# Fitting an antibody to a TrkA-C domain

How does an antibody hold a surface that is part charged and part greasy? Our target, a TrkA-C domain-containing protein from Prevotellaceae, offers acidic and polar loops beside helices bearing hydrophobic side chains. A binder must cover those hydrophobic patches while compensating polar groups for the water they lose.

Our target sequence: MSSSWFIVLGEMSVLFICLYWYLQHNHERKFAVVIEHDSIEGLTLGKVEELISRRFVVREIRLADSSNCIVHPDDDTVLHHGDHLLIQARPHEIEPIIAFLGQRENTTK

Our starting antibody Fv: VH: QVQLQQPGAELVKPGASVRLSCKASGYTFTSYFMYWVRQRPGQGLQSIGGILPRSGSTNFNERFKTKATLTVDKSSSIAYLQLNSLTSEDSAVYYCTRVGGYESPGALDYWGQGTLVTVSA VL: DIQMTQTTSSLSASLGDRVTISCRASQDVLNLLNWYQQKPDGTVKLLIYYSTNLASGVSSRFSGSGSGTDYSLTIKNLEQEDIATYFCQQNFELTRTFGGGTKLEIK

Predicted starting complex, target first:
């Protein structure tokens, strides 16, 4: 094997390590939040996204005052204190979203 | 016009409880969180917590979870802050204030005049 | 809790001056930052919400700026009525926290 071949193999390994780290760092996570921040009461989902300058996917909302769920809610959906949101976001976005919305629910199953 | 009316002063003894009132008018009382903030003499503002009159749901600054109780009377549009086991360190001005809706989300947009609570033997 | 720091506790300026009051958060508050005016008689009112938005009925002499951890309130053309203590307050976390306040006096 030539020394050029070892150099190319080393560069390919670094590229794979960087790609792996990038994919792991940016892989979306699902988590649940109970709306507890009083600022959110009566706002739409779109308004909340505007306030924290984040777009995030809400997969479903379990309403505080009923057993009903809204699946794939749109941006016009009004949020209320005590609603349970199932959210999908990238790892670095999770902390600001939880801090603003309320309390993370330990519903990992 | 939004108004929050509070009594001007309360004099209480150490160890006692007091219930402060905040009468709201000029808006739909049940739709907005009512929030409470205190200011000790010569000090800044400190959050206590809030209550949503529609549901009675509360959130509290951790430091006040055992000191304070928040309630409302929806029919008369009055919010109450009850302070328990008072000490001289609880002597302060206590403000009620409204958490803003869609147009000023989360900001404390209207304030009462404050109630001066004096705890002395 | 997020700590809000106003390093200047008091500030003197002349009528007609422009002053800037600074506020620093211990972490990014995503522009969820409000400014309040407390007059000497204890009355409090909202001046600025969401870092830059002027509250209803507030003079356009007030403006807010900043992002991330660093925020400022600017008062142009100072008037006698501007004698007050000014507080910043973060609205990002559930527990609202206030800066220590900046007392403005007119020379």
């Amino acid at each position: 094997m030539s020394s050029s071949w070892f150099i190319v193999l080393g560069e390919m390994s670094v590229l794979f390590i960087c790609l792996y780290w990038y994919l792991q760092h940016n892989h979306e996570r699902k988590f649940a939040v109970v709306i507890e921040h009083d600022s959110i009461e009566g706002l739409t989902l779109g308004k909340v996204e505007e306030l924290i300058s984040r777009r995030f996917v809400v997969r479903e909302i379990r309403l505080a005052d009923s057993s009903n769920c809204i699946v794939h809610p749109d941006d016009d959906t009004v949020l209320h204190h005590g609603d349970h949101l199932l959210i999908q976001a990238r790892p670095h976005e999770i902390e600001p979203i939880i801090a603003f919305l309320g309390q993370r629910e330990n519903t990992t199953k | 016009q939004v108004q929050l009316q509070q009594p001007g002063a309360e004099l209480v003894k150490p160890g006692a409880s007091v219930r402060l009132s905040c009468k709201a008018s000029g808006y739909t009382f049940t739709s907005y969180f009512m929030y409470w903030v205190r200011q000790r003499p010569g000090q800044g503002l400190q959050s206590i917590g809030g209550i949503l009159p529609r549901s009675g749901s509360t959130n509290f600054n951790e430091r006040f979870k055992t000191k304070a109780t928040l309630t409302v009377d929806k029919s008369s549009s009055i919010a109450y802050l009850q302070l328990n086991s008072l000490t001289s360190e609880d002597s302060a001005v206590y403000y009620c204030t409204r958490v803003g809706g869609y147009e000023s989300p989360g900001a404390l947009d209207y304030w009462g005049q404050g109630t001066l609570v004096t705890v002395s033997a | 809790d997020i700590q809000m720091t106003q390093t200047t506790s008091s500030l003197s300026a002349s009528l007609g001056d422009r002053v800037t009051i600074s506020c620093r958060a211990s972490q990014d508050v995503l522009n969820l930052l409000n400014w309040y005016q407390q007059k000497p008689d204890g009355t409090v009112k909202l001046l600025i919400y969401y870092s830059t938005n002027l509250a209803s009925g507030v003079s356009s002499r007030f403006s807010g700026s900043g992002s991330g951890t660093d925020y400022s309130l600017t008062i142009k053309n100072l008037e006698q009525e501007d004698i007050a203590t000014y507080f910043c307050q973060q609205n990002f976390e559930l527990t609202r926290t206030f800066g220590g306040g900046t007392k403005l006096e007119i020379k």

Every structure and binding outcome here comes from computation, with nothing measured experimentally. H: and L: mark the antibody's heavy and light chains, each numbered sequentially, and unprefixed residues belong to the target. We compare each variant with the working design, the best so far.

## H:Tyr102Lys + H:Gly106Asp

We begin in CDR-H3 with H:Tyr102Lys + H:Gly106Asp, and predicted affinity is far lower. The tyrosine lies against Leu43 and Lys47, while the glycine just grazes Ser39. The variant has no reliable pose, so we can only infer that lysine near Lys47, or aspartate near the acidic loop, is unwelcome. We keep the starting design.

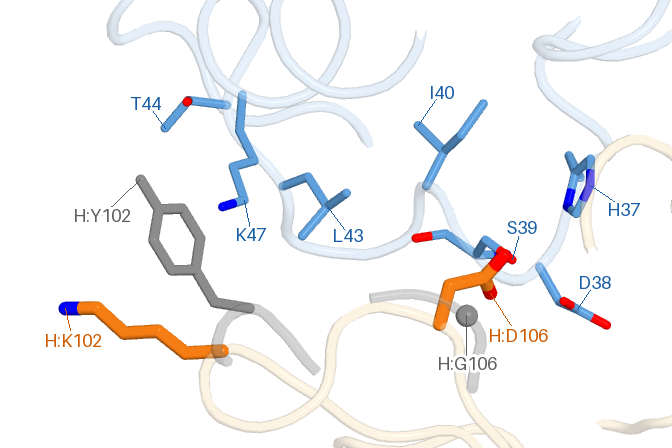
H:Tyr102Lys + H:Gly106Asp is overlaid on the earlier pose near Ser39, Leu43 and Lys47, with old side chains gray, new ones orange and target residues blue. Dashes in these pictures mark polar contacts in a single prediction; the description keeps to bonds found in a majority of the models.

## H:Tyr102Gln

With H:Tyr102Gln alone, computed binding goes up. Glutamine preserves the packing against Leu43 and Lys47 and adds Thr44, hydrogen bonding to its backbone and side chain. A neutral, flexible amide probably suits this partly polar spot better than a ring. Although some light-chain packing is lost, this becomes the working design.

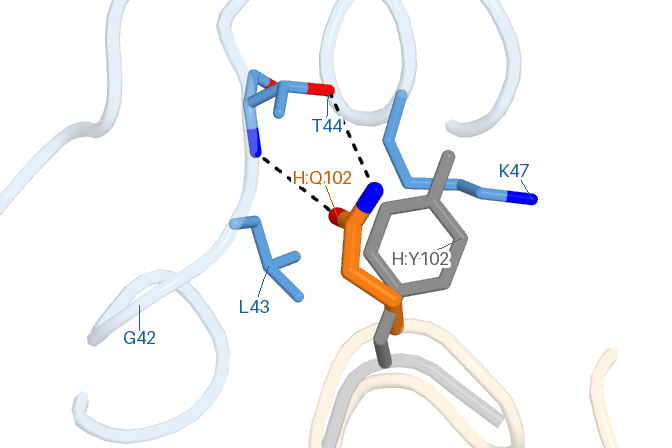
H:Tyr102Gln is shown with Leu43, Thr44 and Lys47.

## L:Phe92Tyr + L:Leu94Pro

In CDR-L3, L:Phe92Tyr + L:Leu94Pro leaves predicted affinity about the same. Tyrosine retains the backbone hydrogen bond to His37 and the contact with Ala99, but no longer packs against Pro96 or Phe100. Proline rests on His37 as leucine does. The pair seems tolerated, but we carry neither forward.

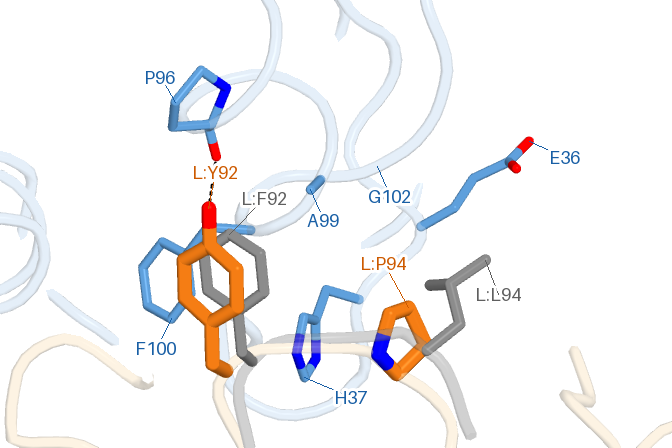
L:Phe92Tyr + L:Leu94Pro is shown with His37, Pro96, Ala99 and Phe100.

## L:Leu30Glu + L:Leu32Phe

Predicted affinity is higher when CDR-L1 receives L:Leu30Glu + L:Leu32Phe. At L:30, a leucine that only brushes the target gives way to a glutamate forming a salt bridge with Arg54. At L:32, the larger ring extends the packing from Phe100 to Leu51. Either could explain the gain, and both join the working design.

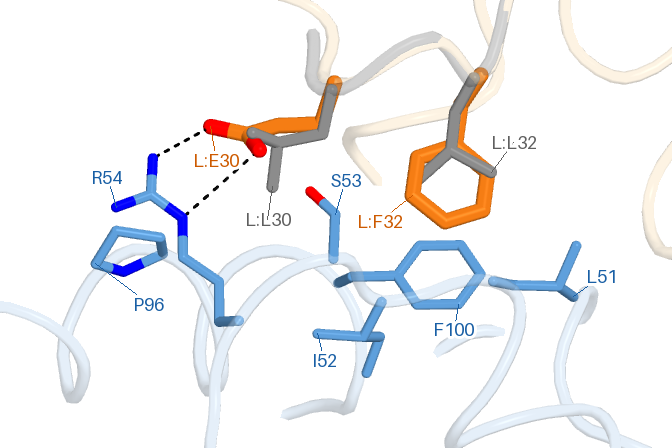
L:Leu30Glu + L:Leu32Phe is shown with Leu51, Arg54 and Phe100.

## H:Phe33Ile

H:Phe33Ile, in CDR-H1, sends computed binding sharply down. The phenylalanine lies against Asp38, Glu41 and His81, whereas isoleucine yields no dependable pose. Both are hydrophobic, so the ring's flat shape and reach probably matter. The phenylalanine stays.

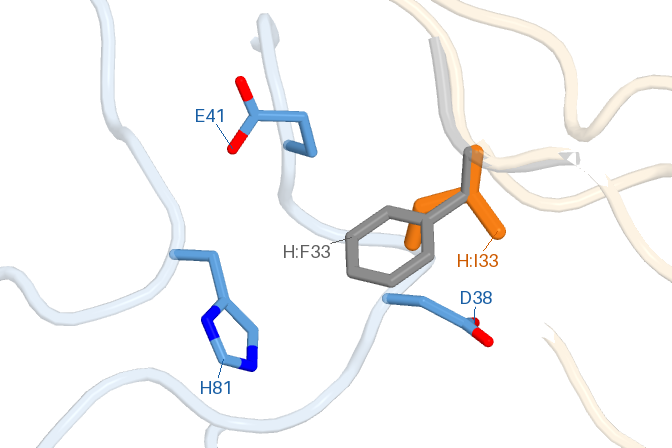
H:Phe33Ile is overlaid on the earlier pose beside Asp38, Glu41 and His81.

## H:Pro105Ile + L:Tyr50Met

Combining H:Pro105Ile + L:Tyr50Met gives lower predicted affinity. In CDR-H3, isoleucine keeps proline's contacts with Lys47 and Leu51 but loses Leu43. In CDR-L2, tyrosine packs against Leu51 and hydrogen bonds to its backbone, while methionine, lacking a hydroxyl, hardly reaches it. Either loss could matter, and we discard the pair.

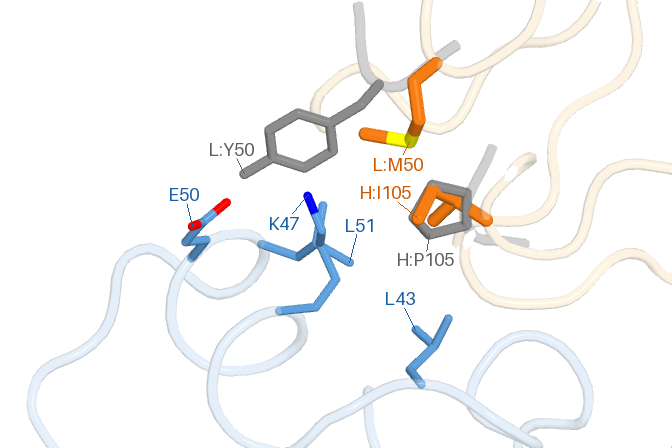
H:Pro105Ile + L:Tyr50Met is shown with Leu43, Lys47 and Leu51.

## H:Gly106Pro + L:Phe92Thr

Computed binding goes down steeply with H:Gly106Pro + L:Phe92Thr. No trustworthy pose emerges. Proline restricts a backbone that glycine leaves flexible, and threonine removes the ring covering Ala99 and Phe100. We cannot separate these possible causes, and adopt neither substitution.

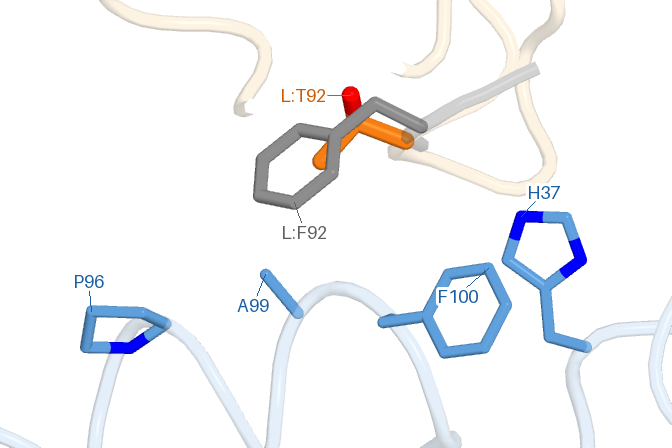
L:Phe92Thr is shown with His37, Ala99 and Phe100.

## L:Arg96Tyr

For L:Arg96Tyr in CDR-L3, predicted affinity is much lower. The arginine forms a salt bridge with Asp38 and a hydrogen bond to Ser39, and the variant finds no convincing pose. A neutral tyrosine presumably leaves Asp38 covered without a countercharge. We retain the arginine.

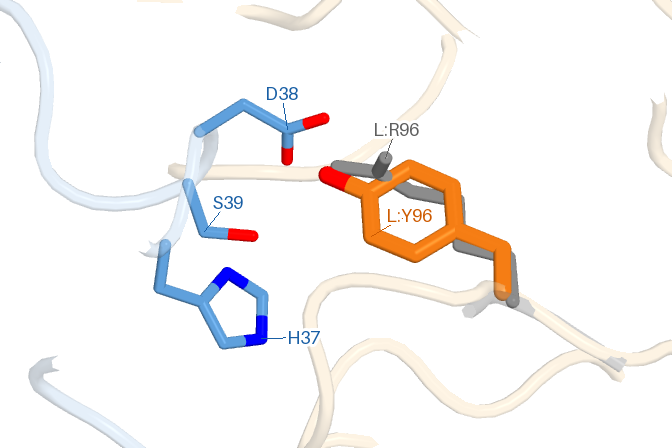
L:Arg96Tyr is overlaid on the earlier pose beside Asp38 and Ser39.

## L:Asn91Ile + L:Thr95Pro

Staying in CDR-L3, we make L:Asn91Ile + L:Thr95Pro, and computed binding goes up. Isoleucine keeps the backbone hydrogen bond to His37 but gives up asparagine's bond to Ser39. Neither residue at L:95 touches the target steadily.

Now look at the neighbours. L:Phe92 and L:Glu93 lose their backbone bonds to His37, and L:Phe92 trades packing on Phe100 for a hydrogen bond between their backbones. L:Phe32 gains contact with Ile52, and H:Asn59 packs against Asp38. The benefit may come from a resettled loop, and both substitutions enter the working design.

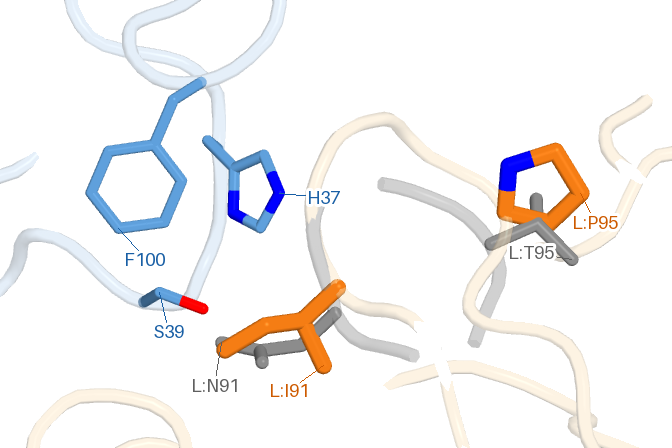
L:Asn91Ile + L:Thr95Pro is shown with His37, Ser39 and Phe100.

## H:Tyr35Gly + H:Leu52Tyr

Predicted affinity is lower for H:Tyr35Gly + H:Leu52Tyr. Glycine removes a glancing CDR-H1 contact with Asp38. In CDR-H2, the new tyrosine packs against Glu41 as leucine does and adds a hydrogen bond, but H:Arg54 loses its salt bridge to that glutamate. This may be a poor exchange, or the missing H:35 ring may leave a cavity. We set the pair aside.

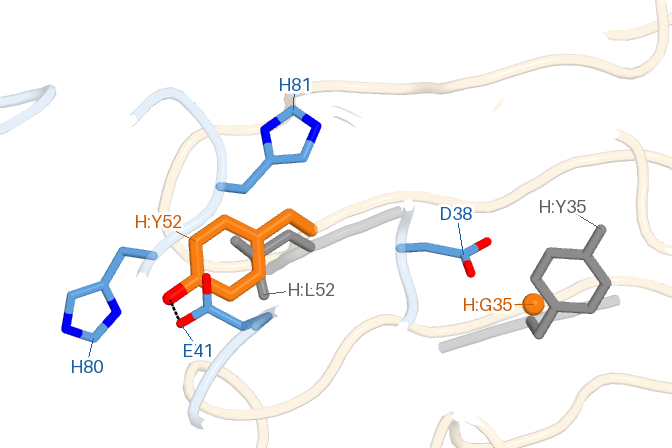
H:Tyr35Gly + H:Leu52Tyr is shown with Asp38, Glu41 and His81.

## H:Phe33Tyr + H:Gly106Leu

H:Phe33Tyr + H:Gly106Leu brings computed binding down a long way. Tyrosine still packs against Asp38 and Glu41 and now hydrogen bonds to His81, while leucine reaches Ser39, Leu51 and Phe100. Those additions do not explain the drop. However, H:Asn59, H:Pro105 and L:Phe92 lose contacts, suggesting that the extra bulk displaces its surroundings. The working design stands.

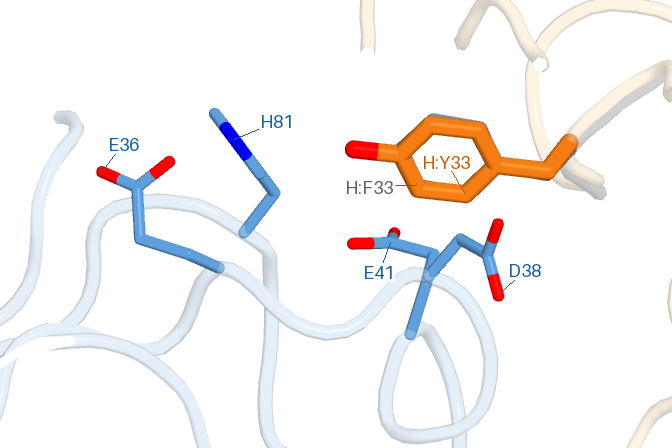
H:Phe33Tyr is shown with Asp38, Glu41 and His81.

## H:Phe33Arg

With H:Phe33Arg, predicted affinity is far lower. Asp38 and Glu41 might seem natural partners for arginine, yet the ring's packing gives way to an unresolved pose. Both acids already pair with antibody arginines, so shape may count for more here than added charge. We keep the phenylalanine.

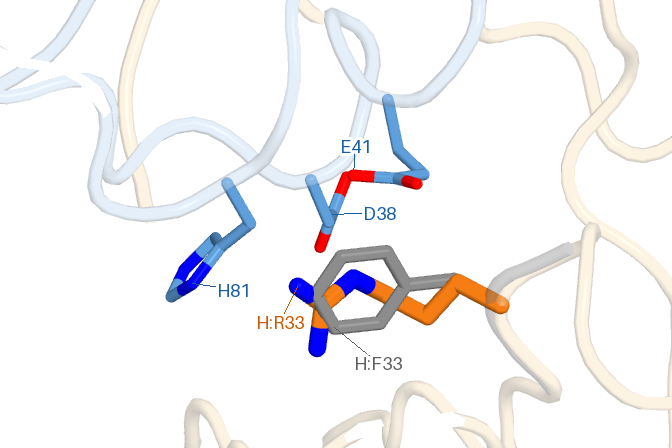
H:Phe33Arg is overlaid on the earlier pose beside Asp38, Glu41 and His81.

## H:Tyr35Asn + H:Leu52Asp

A large drop in computed binding follows H:Tyr35Asn + H:Leu52Asp. The pose is too uncertain to read. Aspartate would put negative charge where leucine touches Glu41, and asparagine removes the ring near Asp38. Repulsion is plausible but unproven, and neither substitution is kept.

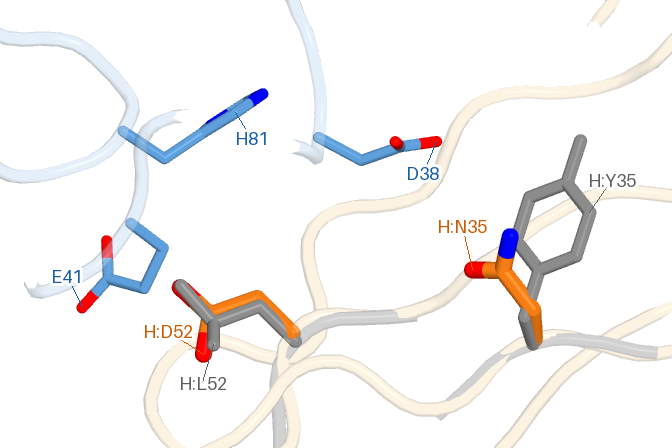
H:Tyr35Asn + H:Leu52Asp is overlaid on the earlier pose beside Asp38 and Glu41.

## H:Tyr35Trp + L:Phe92Asp

When we introduce H:Tyr35Trp + L:Phe92Asp, predicted affinity is again much lower. There is no credible pose to inspect. Tryptophan may crowd the space near Asp38, while aspartate puts a charge where phenylalanine covers nonpolar Pro96 and Ala99. We leave both behind.

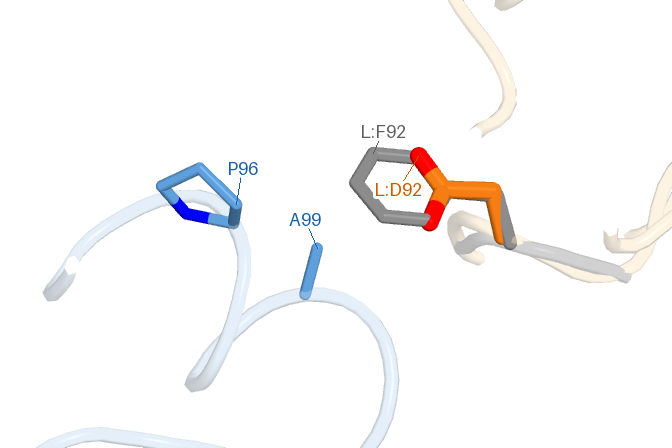
L:Phe92Asp is overlaid on the earlier pose beside Pro96 and Ala99.

## L:Glu30Arg

Reversing a charge with L:Glu30Arg makes computed binding go down. In the working design, glutamate pairs with Arg54 and also hydrogen bonds to Ser53. Arginine does neither and rests on Pro96, while L:Phe32 loses Ile52 and L:Phe92 loses its backbone bond to Phe100. This single substitution supports a preference for an acid facing Arg54, so glutamate stays.

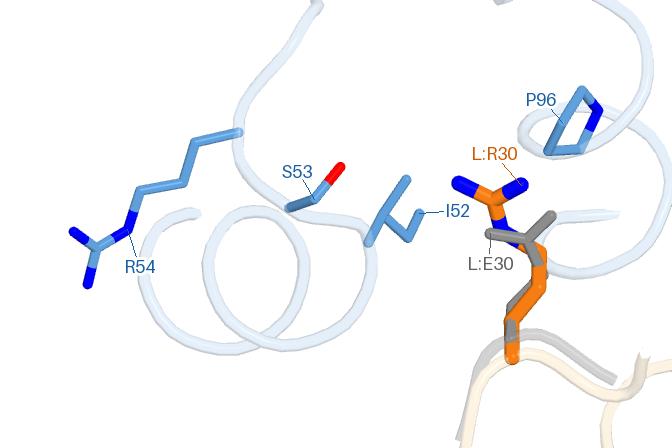
L:Glu30Arg is shown with Ser53, Arg54 and Pro96.

## H:Val99Trp + H:Gln102Tyr

In CDR-H3, H:Val99Trp + H:Gln102Tyr leaves predicted affinity far lower. Valine only skims Asp38 and Ser39, glutamine bonds to Thr44, and replacing both gives no reliable pose. Since the starting design docks with tyrosine at H:102, crowding by tryptophan is a reasonable suspect, though it is not tested alone. We take neither.

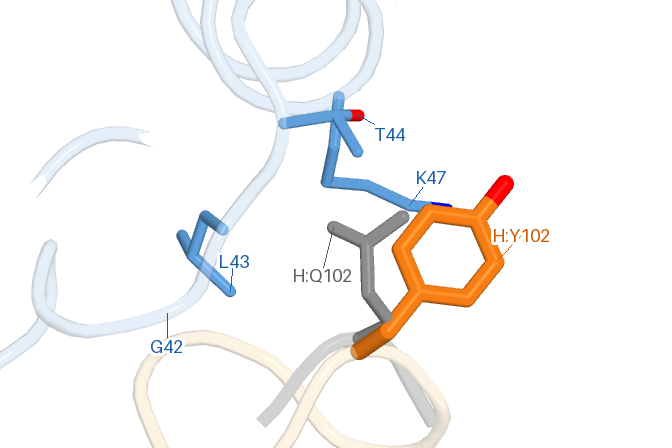
H:Gln102Tyr is overlaid on the earlier pose beside Leu43, Thr44 and Lys47.

## H:Arg54Thr + L:Leu32 restored by L:Phe32Leu

Computed binding goes down with H:Arg54Thr + L:Phe32Leu. In CDR-H2, short, neutral threonine cannot replace the salt bridge to Glu41. In CDR-L1, leucine holds Phe100 but loses Leu51 and Ile52. New packing on Asp38 by H:Tyr35 and H:Val99 apparently fails to compensate, and the working design is unchanged.

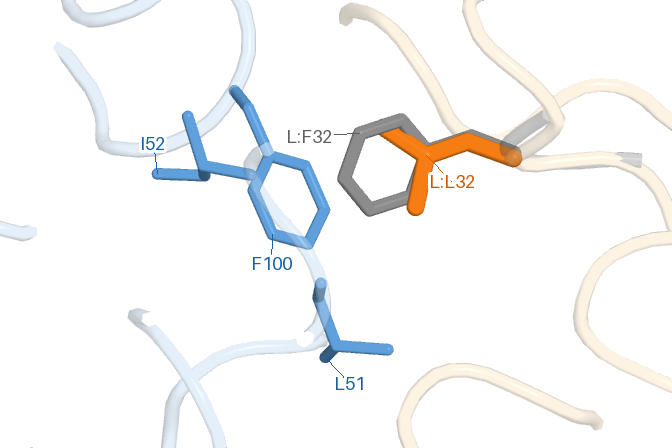
L:Phe32Leu is shown with Leu51, Ile52 and Phe100.

## L:Glu30Leu + L:Ile91Asn

L:Glu30Leu + L:Ile91Asn restores starting residues, and predicted affinity is lower. Leucine forfeits the bonds to Ser53 and Arg54. Asparagine recovers its bond to Ser39, and L:Phe92 returns to bonding with His37 and packing on Phe100. That return occurs with L:Pro95 still present, hinting that L:91 influences the loop's arrangement. We cannot apportion the loss, and keep neither substitution.

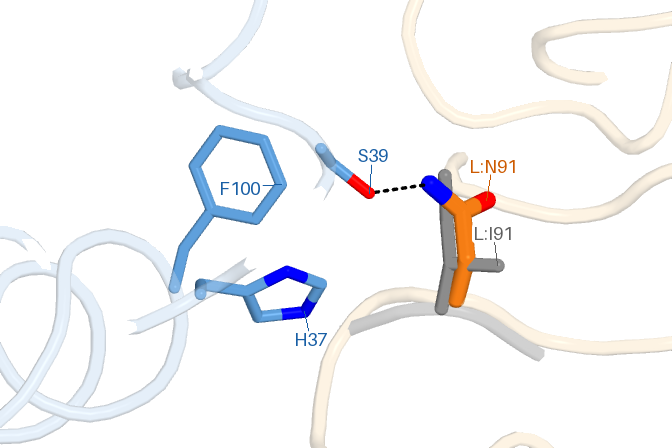
L:Ile91Asn is shown with His37, Ser39 and Phe100.

## What this target wants from a binder

The best design carries H:Tyr102Gln + L:Leu30Glu + L:Leu32Phe + L:Asn91Ile + L:Thr95Pro. Its predicted affinity is far higher than the starting design's, and its interface is modelled with confidence.

Its sequence: VH: QVQLQQPGAELVKPGASVRLSCKASGYTFTSYFMYWVRQRPGQGLQSIGGILPRSGSTNFNERFKTKATLTVDKSSSIAYLQLNSLTSEDSAVYYCTRVGGQESPGALDYWGQGTLVTVSA VL: DIQMTQTTSSLSASLGDRVTISCRASQDVENFLNWYQQKPDGTVKLLIYYSTNLASGVSSRFSGSGSGTDYSLTIKNLEQEDIATYFCQQIFELPRTFGGGTKLEIK

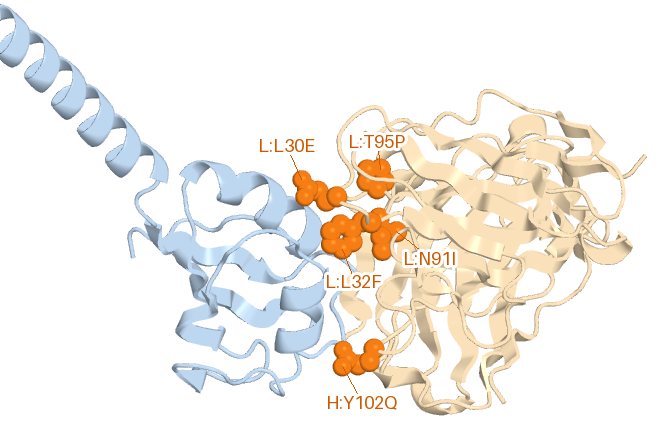
The whole final complex shows the target in pale blue, the binder in pale orange and side chains that differ from the start as orange spheres.

The predictions favor matched charges: L:Arg96 facing Asp38, L:Glu30 facing Arg54 and, on evidence from paired substitutions, H:Arg54 facing Glu41. They favor a flat phenylalanine at H:33 and a neutral amide at H:102 that can bond to Thr44.

Over the hydrophobic patches, they favor rings: L:Phe32 against Leu51, Ile52 and Phe100, an aromatic L:92 by Ala99, and L:Tyr50 with H:Pro105 around Leu51. L:Ile91 and L:Pro95 are favored together, possibly for shaping their loop.

They argue against isoleucine or arginine at H:33, removing the charge at L:96, and positive charge at L:30. More tentatively, since these substitutions come only in pairs, avoid an acid at H:52, small polar residues at L:92, bulk at H:99, and replacing H:Tyr35 or H:Gly106. A residue that scarcely touches the target may still have little room to change.